The target is an ADP-ribosyl-(dinitrogen reductase) hydrolase from Pseudomonadota, possibly a single domain of it. A nanobody is modelled against a site that spans helices, strands and loops and mixes charged, aromatic and aliphatic side chains.

Target sequence: MRMFLSPATRQKLARTDHNVTEQEIIQCFANRDRVFLTDTRPEHQTPVPTQWFVSETDYGRKLKVVFICDPASKIVDIKSAYPAAPEVERIYTKYASLLT

Starting nanobody: EVQLVESGGRLVRTGGSLRLSCAASGYTDSIYVDGWFRQAPGKEREVVAAINNKGGSTWYADSVKGRFTISRDNAKNTVYLQMNSLKPEDTAVYYCARSYLDSPDDLGDDDYDYWGQGTQVTVSS

In silico complex, binder last:
């Protein structure tokens, strides 16, 4: 997996209310047990769809991760990551199928 | 599950005023930020104003400072956007959104968890 964090994303992840490291995001991708959700609402329509998921770090911290993956380059561009509120985790669990 | 429903968008003349409402359903104990975004045709969606539910701190985009005011009525579970001195460049679909983060400052659309369906504001010359 080739992951990209722009300078703006790195600054955002350092905010107190995010406080997410690149390592934690890598762990969240590795520990994922459900499919990605695609944001198809009109306010999020982009040439490459925004996707998101909820997963855990190796130590059980639950994070929502938001990214775009360009199908041509296969680069995963991280747009945001922050602690998953219970409300967000419930939505993800409701709609995201388990990986077989 | 929280639902957000915007209302109040309409056609107004340049220099006019308009108040948008965003009614939220559902209960939560969480700290959150409600925001107003807008998207004009062919442009990226941009955050206009945001307010948290804890103490009411606010944030405004430079393009609307002094003209728009975000406020909250907790008894009605409703967030408002008062728009004054409207210009043609304010024409857009306005969306309300909720983020389960605690600071309204400089949050982008990828930091928001729930979105309304939008209300059209058109400002004529």
């Amino acid at each position: 997996m080739r992951m990209f964090l722009s300078p703006a994303t790195r600054q955002k992840l350092a905010r107190t209310d995010h406080n997410v490291t690149e390592q934690e995001i890598i762990q969240c991708f590795a520990n994922r047990d459900r499919v990605f959700l695609t944001d198809t609402r009109p306010e999020h329509q982009t040439p490459v769809p925004t996707q998101w998921f909820v997963s855990e770090t190796d130590y059980g911290r639950k994070l929502k991760v938001v990214f775009i993956c360009d199908p041509a380059s296969k680069i995963v561009d991280i747009k945001s990551a922050y602690p998953a509120a219970p409300e967000v985790e419930r939505i993800y669990t409701k709609y995201a199928s388990l990986l077989t | 599950e929280v639902q957000l429903v915007e209302s109040g968008g309409r056609l107004v003349r340049t220099g006019g005023s308009l108040r948008l409402s965003c009614a939220a359903s559902g209960y939560t104990d969480s700290i959150y930020v409600d925001g107003w975004f807008r998207q004009a045709p062919g442009k990226e969606r941009e955050v206009v104003a945001a307010i948290n539910n804890k103490g009411g701190s606010t944030w405004y985009a430079d393009s609307v400072k002094g003209r728009f005011t975000i406020s909250r009525d907790n008894a009605k579970n409703t967030v408002y956007l008062q728009m004054n001195s409207l210009k043609p460049e304010d024409t857009a679909v306005y969306y309300c959104a909720r983020s389960y983060l605690d600071s309204p400052d400089d949050l982008g659309d990828d930091d928001y968890d729930y979105w309304g369906q939008g209300t059209q504001v058109t400002v004529s010359s």

Numbering is sequential along each chain and follows no antibody scheme. The structures and every change in binding are computed predictions, unconfirmed by measurement. Each variant carries one nanobody mutation and is compared with the incumbent, the best design so far.

## Asp113 to Val

In the binder's CDR3 loop, Asp113 forms a salt bridge with target Lys64, hydrogen-bonds to Tyr82 and rests against Tyr82 and Val88. Can valine take its place?

Prediction: The mutation is strongly deleterious, and no reliable pose emerges. Valine can make neither polar interaction, which probably accounts for the loss.

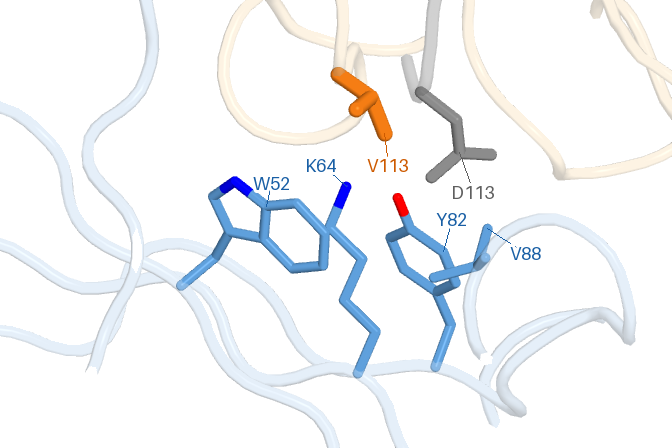
Asp113 to Val, with the old side chain gray, the new one orange and target Trp52, Lys64, Tyr82 and Val88 blue. The close-ups each come from a single predicted structure, whose polar contacts are dashed; some don't hold up in repeat predictions, and the text doesn't count them.

## Asp111 to Ile

Binder Asp111 pairs with target Lys12 and hydrogen-bonds to His18 and Ser80, while its backbone bonds to Tyr82. What does isoleucine do here?

Prediction: This is a far poorer predicted binder, with no dependable placement. A hydrocarbon side chain presumably leaves three polar partners unsatisfied.

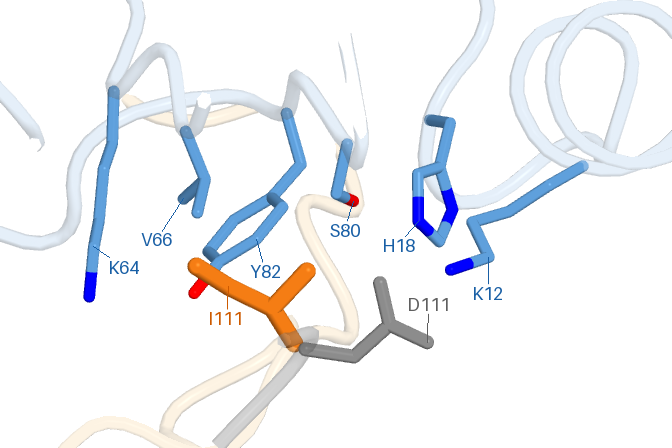
Asp111 to Ile, overlaid on the incumbent's pose near target Lys12, His18, Ser80 and Tyr82.

## Asp110 to Leu

Binder Asp110 lies against Val66 and Lys79 on the target's strands. How does leucine fare there?

Prediction: Leucine is very damaging. The complex cannot be modelled with confidence, and the old contacts do not explain why.

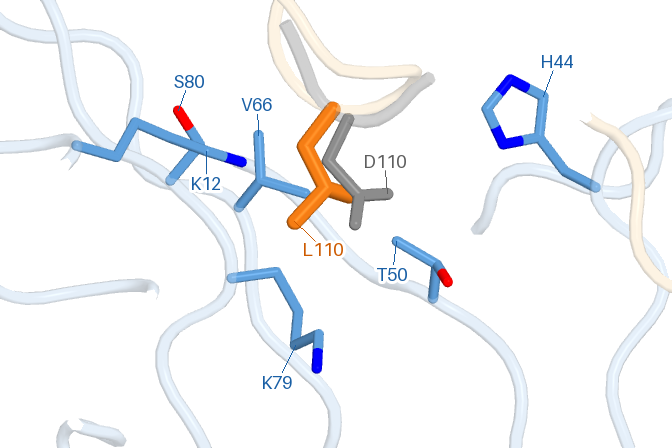
Asp110 to Leu, overlaid on the incumbent's pose near target Val66 and Lys79.

## Leu107 to Gly

Leu107 of CDR3 only grazes target Arg15 and His18. What happens when its side chain is removed?

Prediction: The variant is a poorer predicted binder, and its pose is uncertain. Leucine may help shape the loop, which glycine would loosen.

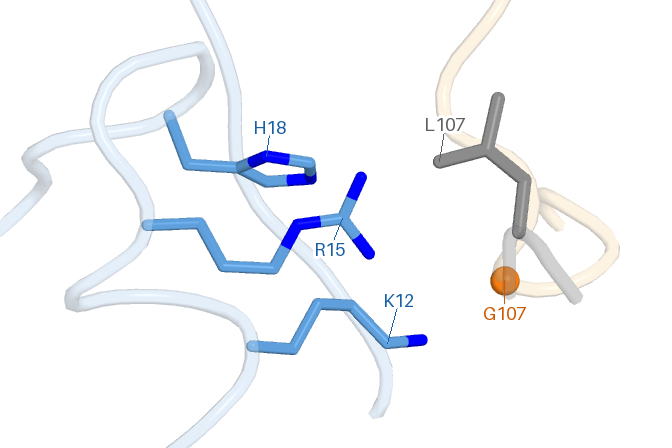
Leu107 to Gly beside target Lys12, Arg15 and His18.

## Asp113 to Glu

Glutamate keeps the charge of binder Asp113 and adds a methylene. Does it suit the same target partners, Lys64, Tyr82 and Val88?

Prediction: It is deleterious, though less so than valine. Again no trustworthy pose results. Charge seems to help at this position, but aspartate's shorter reach apparently matters too.

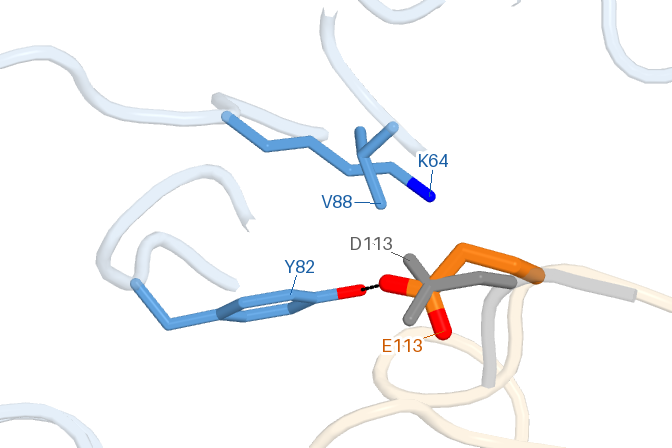
Asp113 to Glu beside target Lys64, Tyr82 and Val88.

## Asp109 to Glu

Binder Asp109 sits against His44 in a target loop. What does the same lengthening do here?

Prediction: The mutation is beneficial, and this variant becomes the incumbent. Glu109 makes a salt bridge and a backbone hydrogen bond with target Arg41, and binder Asp110 also pairs with that arginine. In the binder's framework, Arg45 and Tyr95 pick up target Pro42, while Arg45 loses its hydrogen bond to His44. The longer acid probably reaches Arg41 more easily.

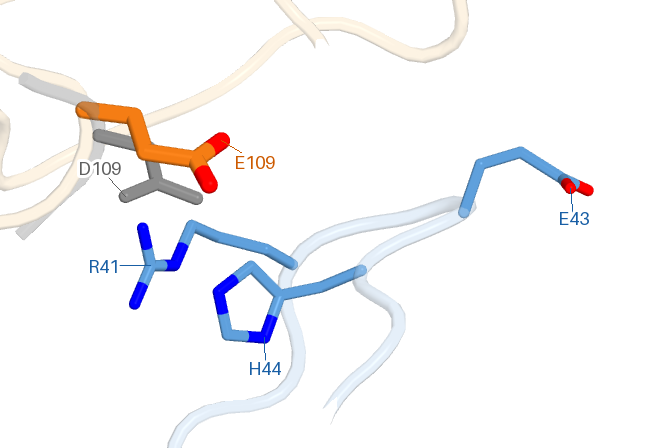
Asp109 to Glu beside target Arg41, Glu43 and His44.

## Asp106 to Gly

Asp106 of CDR3 makes only glancing contact with target Arg15. Can glycine substitute?

Prediction: Glycine is severely damaging, leaving no convincing pose. So faint a contact hardly explains this, although added loop flexibility or lost charge near the arginine might.

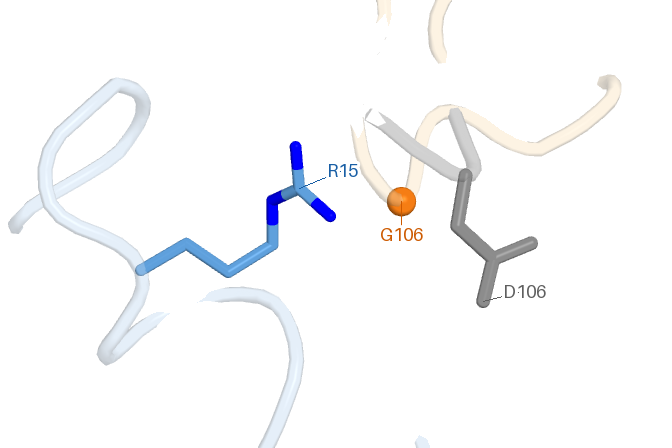
Asp106 to Gly, overlaid on the incumbent's pose near target Arg15.

## Leu101 to Arg

In the incumbent, binder Leu101 leans on target Asp17 and Tyr82. What comes of putting arginine near that acid?

Prediction: The change is neutral, and the incumbent stays. Arg101 keeps both contacts and hydrogen-bonds to the backbone of target Pro83, but forms no salt bridge with Asp17. Binder Asp102 and Ser103 gain backbone hydrogen bonds, while Asp111 loses its bond to target His18. The gains and costs may cancel.

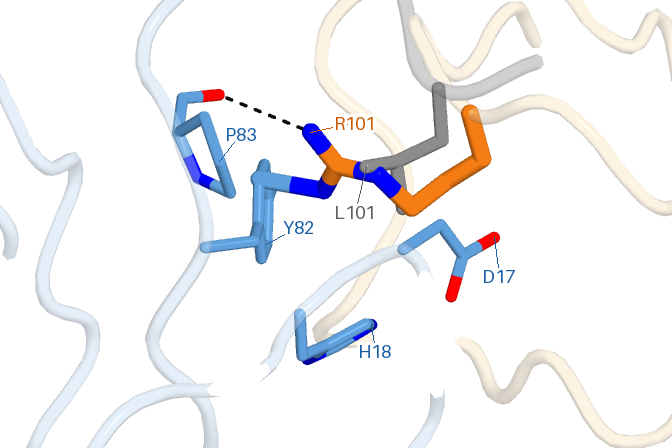
Leu101 to Arg beside target Asp17, His18, Tyr82 and Pro83.

## Leu107 to Asp

Binder Leu107 now brushes target Arg15, Asp17 and His18. How does an acid do among these polar neighbours?

Prediction: This is a much poorer predicted binder, with no settled pose. As with glycine, losing leucine may disturb the loop, and repulsion from target Asp17 could add to the cost.

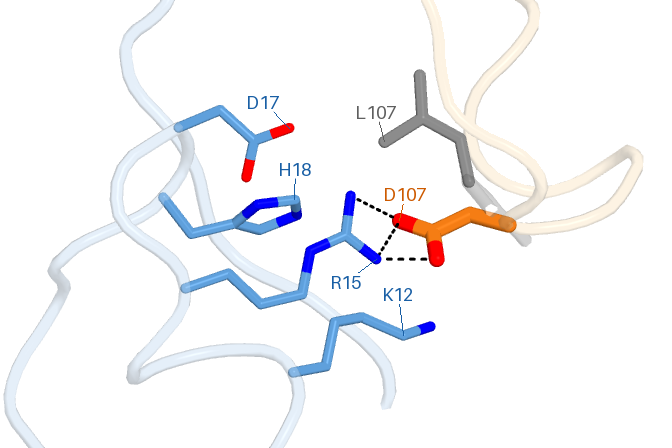
Leu107 to Asp beside target Arg15, Asp17 and His18.

## Tyr114 to Met

Tyr114, at the end of CDR3, rests on target Ile91. What follows if a flexible methionine replaces the ring?

Prediction: Methionine is advantageous and is carried forward with Glu109. It only skims Ile91. The binder's framework contacts shift: Arg45 settles against target His44, Arg45 and Tyr95 release Pro42, and Glu1 leaves Ile91. These changes offer no clear reason for the gain.

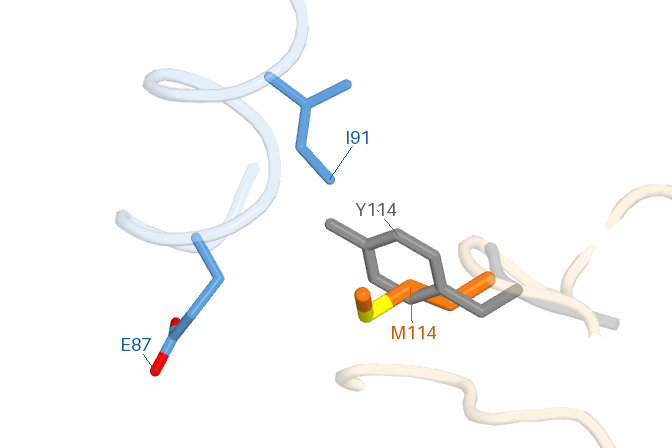
Tyr114 to Met beside target Glu87 and Ile91.

## Leu101 to Asn

In the new incumbent, binder Leu101 contacts target Asp17, His18 and Tyr82. Does a small amide change the balance?

Prediction: Asparagine is tolerated but brings no advantage, so leucine stays. Asn101 still meets Asp17 and Tyr82 and hydrogen-bonds to His18. The neighbouring binder backbone gains bonds to Asp17, perhaps offset by the framework's lost contacts with target Glu43.

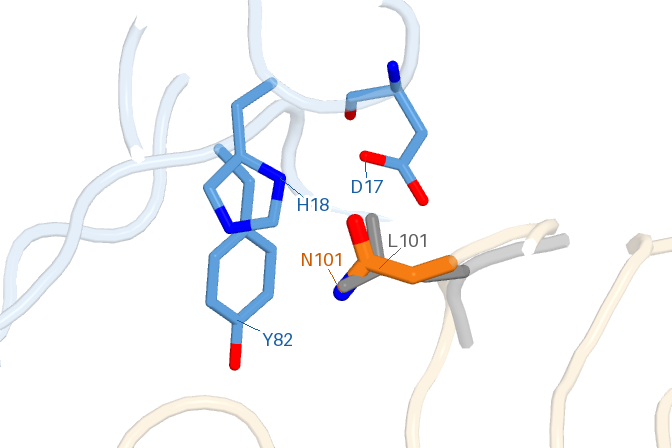
Leu101 to Asn beside target Asp17, His18 and Tyr82.

## Tyr100 to Thr

Tyr100 of CDR3 lies across target Ala85, Glu87 and Val88, at the start of a helix. Can the smaller threonine, which also has a hydroxyl, stand in?

Prediction: The mutation is highly deleterious. Thr100 reaches only Ala85, the pose shifts, and Thr28 and Ser30 in the binder's CDR1 lose their hydrogen bonds to Glu87. The broad ring probably seats the nanobody so that both loops meet the helix.

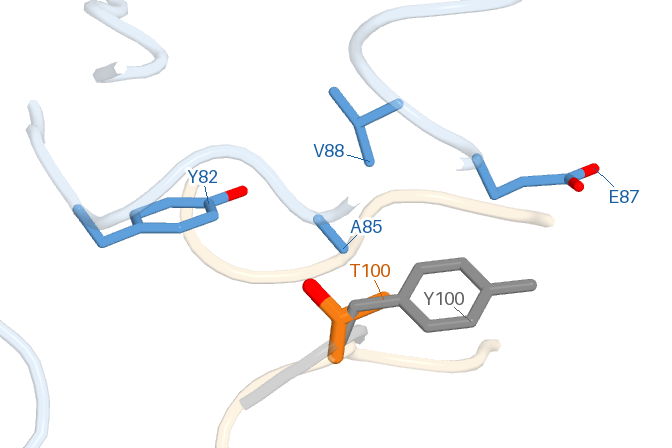
Tyr100 to Thr beside target Ala85, Glu87 and Val88.

## Leu101 to Ile

Binder Leu101 still sits on target Asp17, His18 and Tyr82. Does it matter if isoleucine moves the branch closer to the backbone?

Prediction: This is a better predicted binder and the new incumbent. Ile101 touches the same three residues. Elsewhere, binder Thr28 and Tyr95 gain contact with target Glu87 and Pro42, respectively, and Glu109 regains its backbone bond to Arg41, while binder Arg45 loses contacts with Glu43 and His44. With local partners unchanged, the benefit may come from beta-branching steadying the loop.

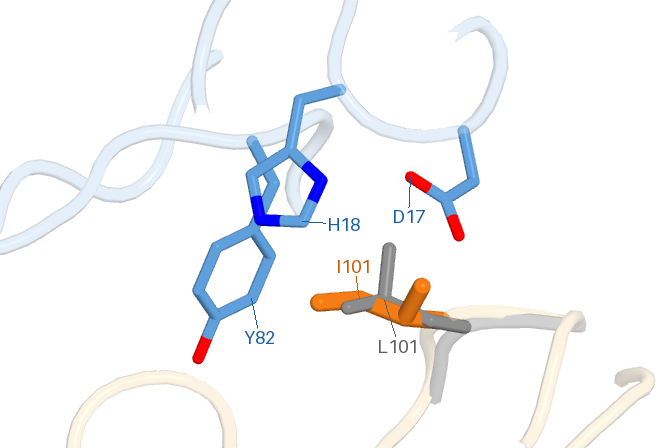
Leu101 to Ile beside target Asp17, His18 and Tyr82.

## Asp111 to Met

Binder Asp111 retains its salt bridge to target Lys12 and its hydrogen bonds to His18, Ser80 and Tyr82. Can an unbranched, pliable methionine fit there?

Prediction: Methionine is strongly damaging. It lies against target Asp17, His18 and Tyr82 without any of those polar bonds. Binder Asp110 turns to Lys12 and His18, while Tyr100 and Ile101 each lose some packing. Together with the isoleucine result, this suggests that the site needs aspartate's polar network.

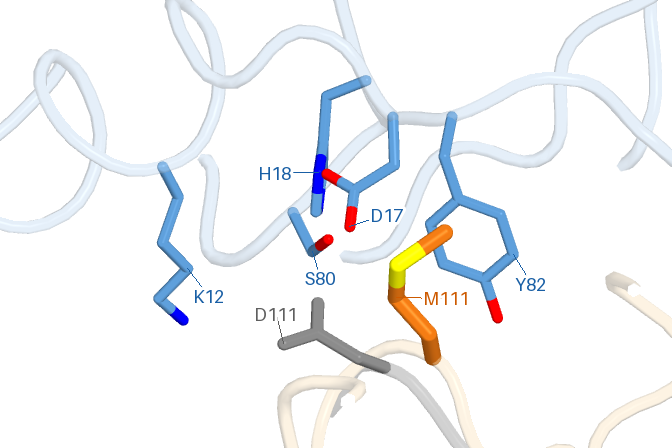
Asp111 to Met beside target Lys12, Asp17, His18, Ser80 and Tyr82.

## Asp110 to Tyr

Binder Asp110 now pairs with target Arg41 as well as touching Val66 and Lys79. What does an aromatic ring do in its place?

Prediction: Tyrosine is neutral and is not kept. It retains Val66 and Lys79 and adds target Thr50, but the salt bridge goes and binder Glu109 loses some contact with Arg41. Broader packing may repay the lost charge. Leucine fared far worse in an earlier background, so hydrophobicity alone seems insufficient.

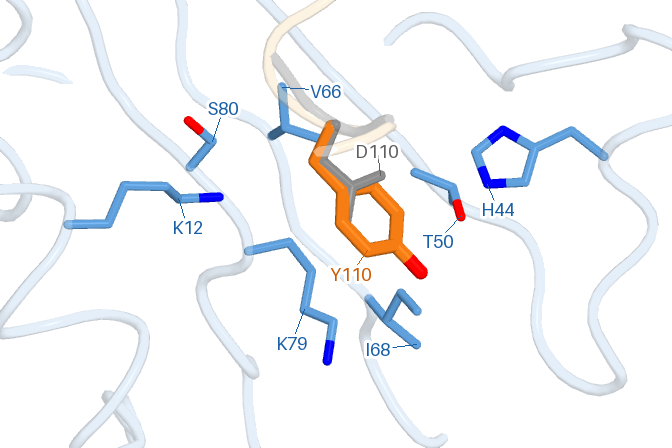
Asp110 to Tyr beside target Thr50, Val66 and Lys79.

## Ser103 to Pro

Ser103 of CDR3 sits against target Asp17. How does the loop respond to a rigid proline?

Prediction: Proline is markedly deleterious. It scarcely reaches Asp17, and binder Asp105 loses its backbone hydrogen bond to target Arg15. The ring probably forces the backbone into a less suitable shape.

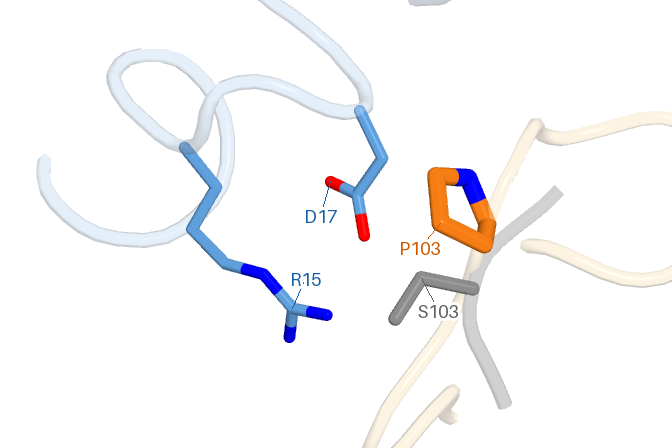
Ser103 to Pro beside target Arg15 and Asp17.

## The design and its site

The best design combines Asp109 to Glu, Tyr114 to Met and Leu101 to Ile. It is a far better predicted binder than the start, with a confidently modelled interface.

Final nanobody: EVQLVESGGRLVRTGGSLRLSCAASGYTDSIYVDGWFRQAPGKEREVVAAINNKGGSTWYADSVKGRFTISRDNAKNTVYLQMNSLKPEDTAVYYCARSYIDSPDDLGEDDYDMWGQGTQVTVSS

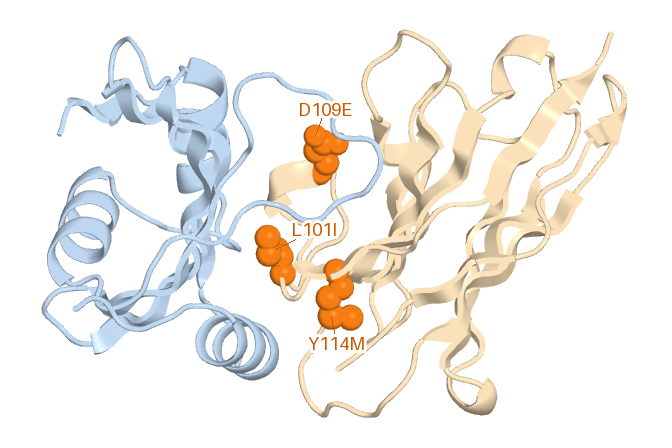
The whole final complex, with the target pale blue, the binder pale orange and the side chains that differ from the start as orange spheres.

The predictions favor an acidic CDR3 with side-chain lengths matched to the target's basic residues: Glu109 for Arg41, Asp111 for Lys12 and its neighbours His18 and Ser80, and Asp113 for Lys64 and nearby Tyr82. Binder position 110 accepts aspartate or tyrosine.

They also favor binder Tyr100 across target Ala85, Glu87 and Val88, with CDR1 hydrogen-bonding to Glu87. Binder position 101 tolerates varied chemistry but does best with isoleucine among the residues tried, and methionine is preferred to tyrosine at 114.

The changes they disfavor in the binder are hydrophobic replacements for Asp111 or Asp113, a longer acid at 113, leucine at 110, threonine at 100 and proline at 103. They also favor keeping Asp106 and Leu107, which hardly meet the target yet may hold the loop in the shape this site requires.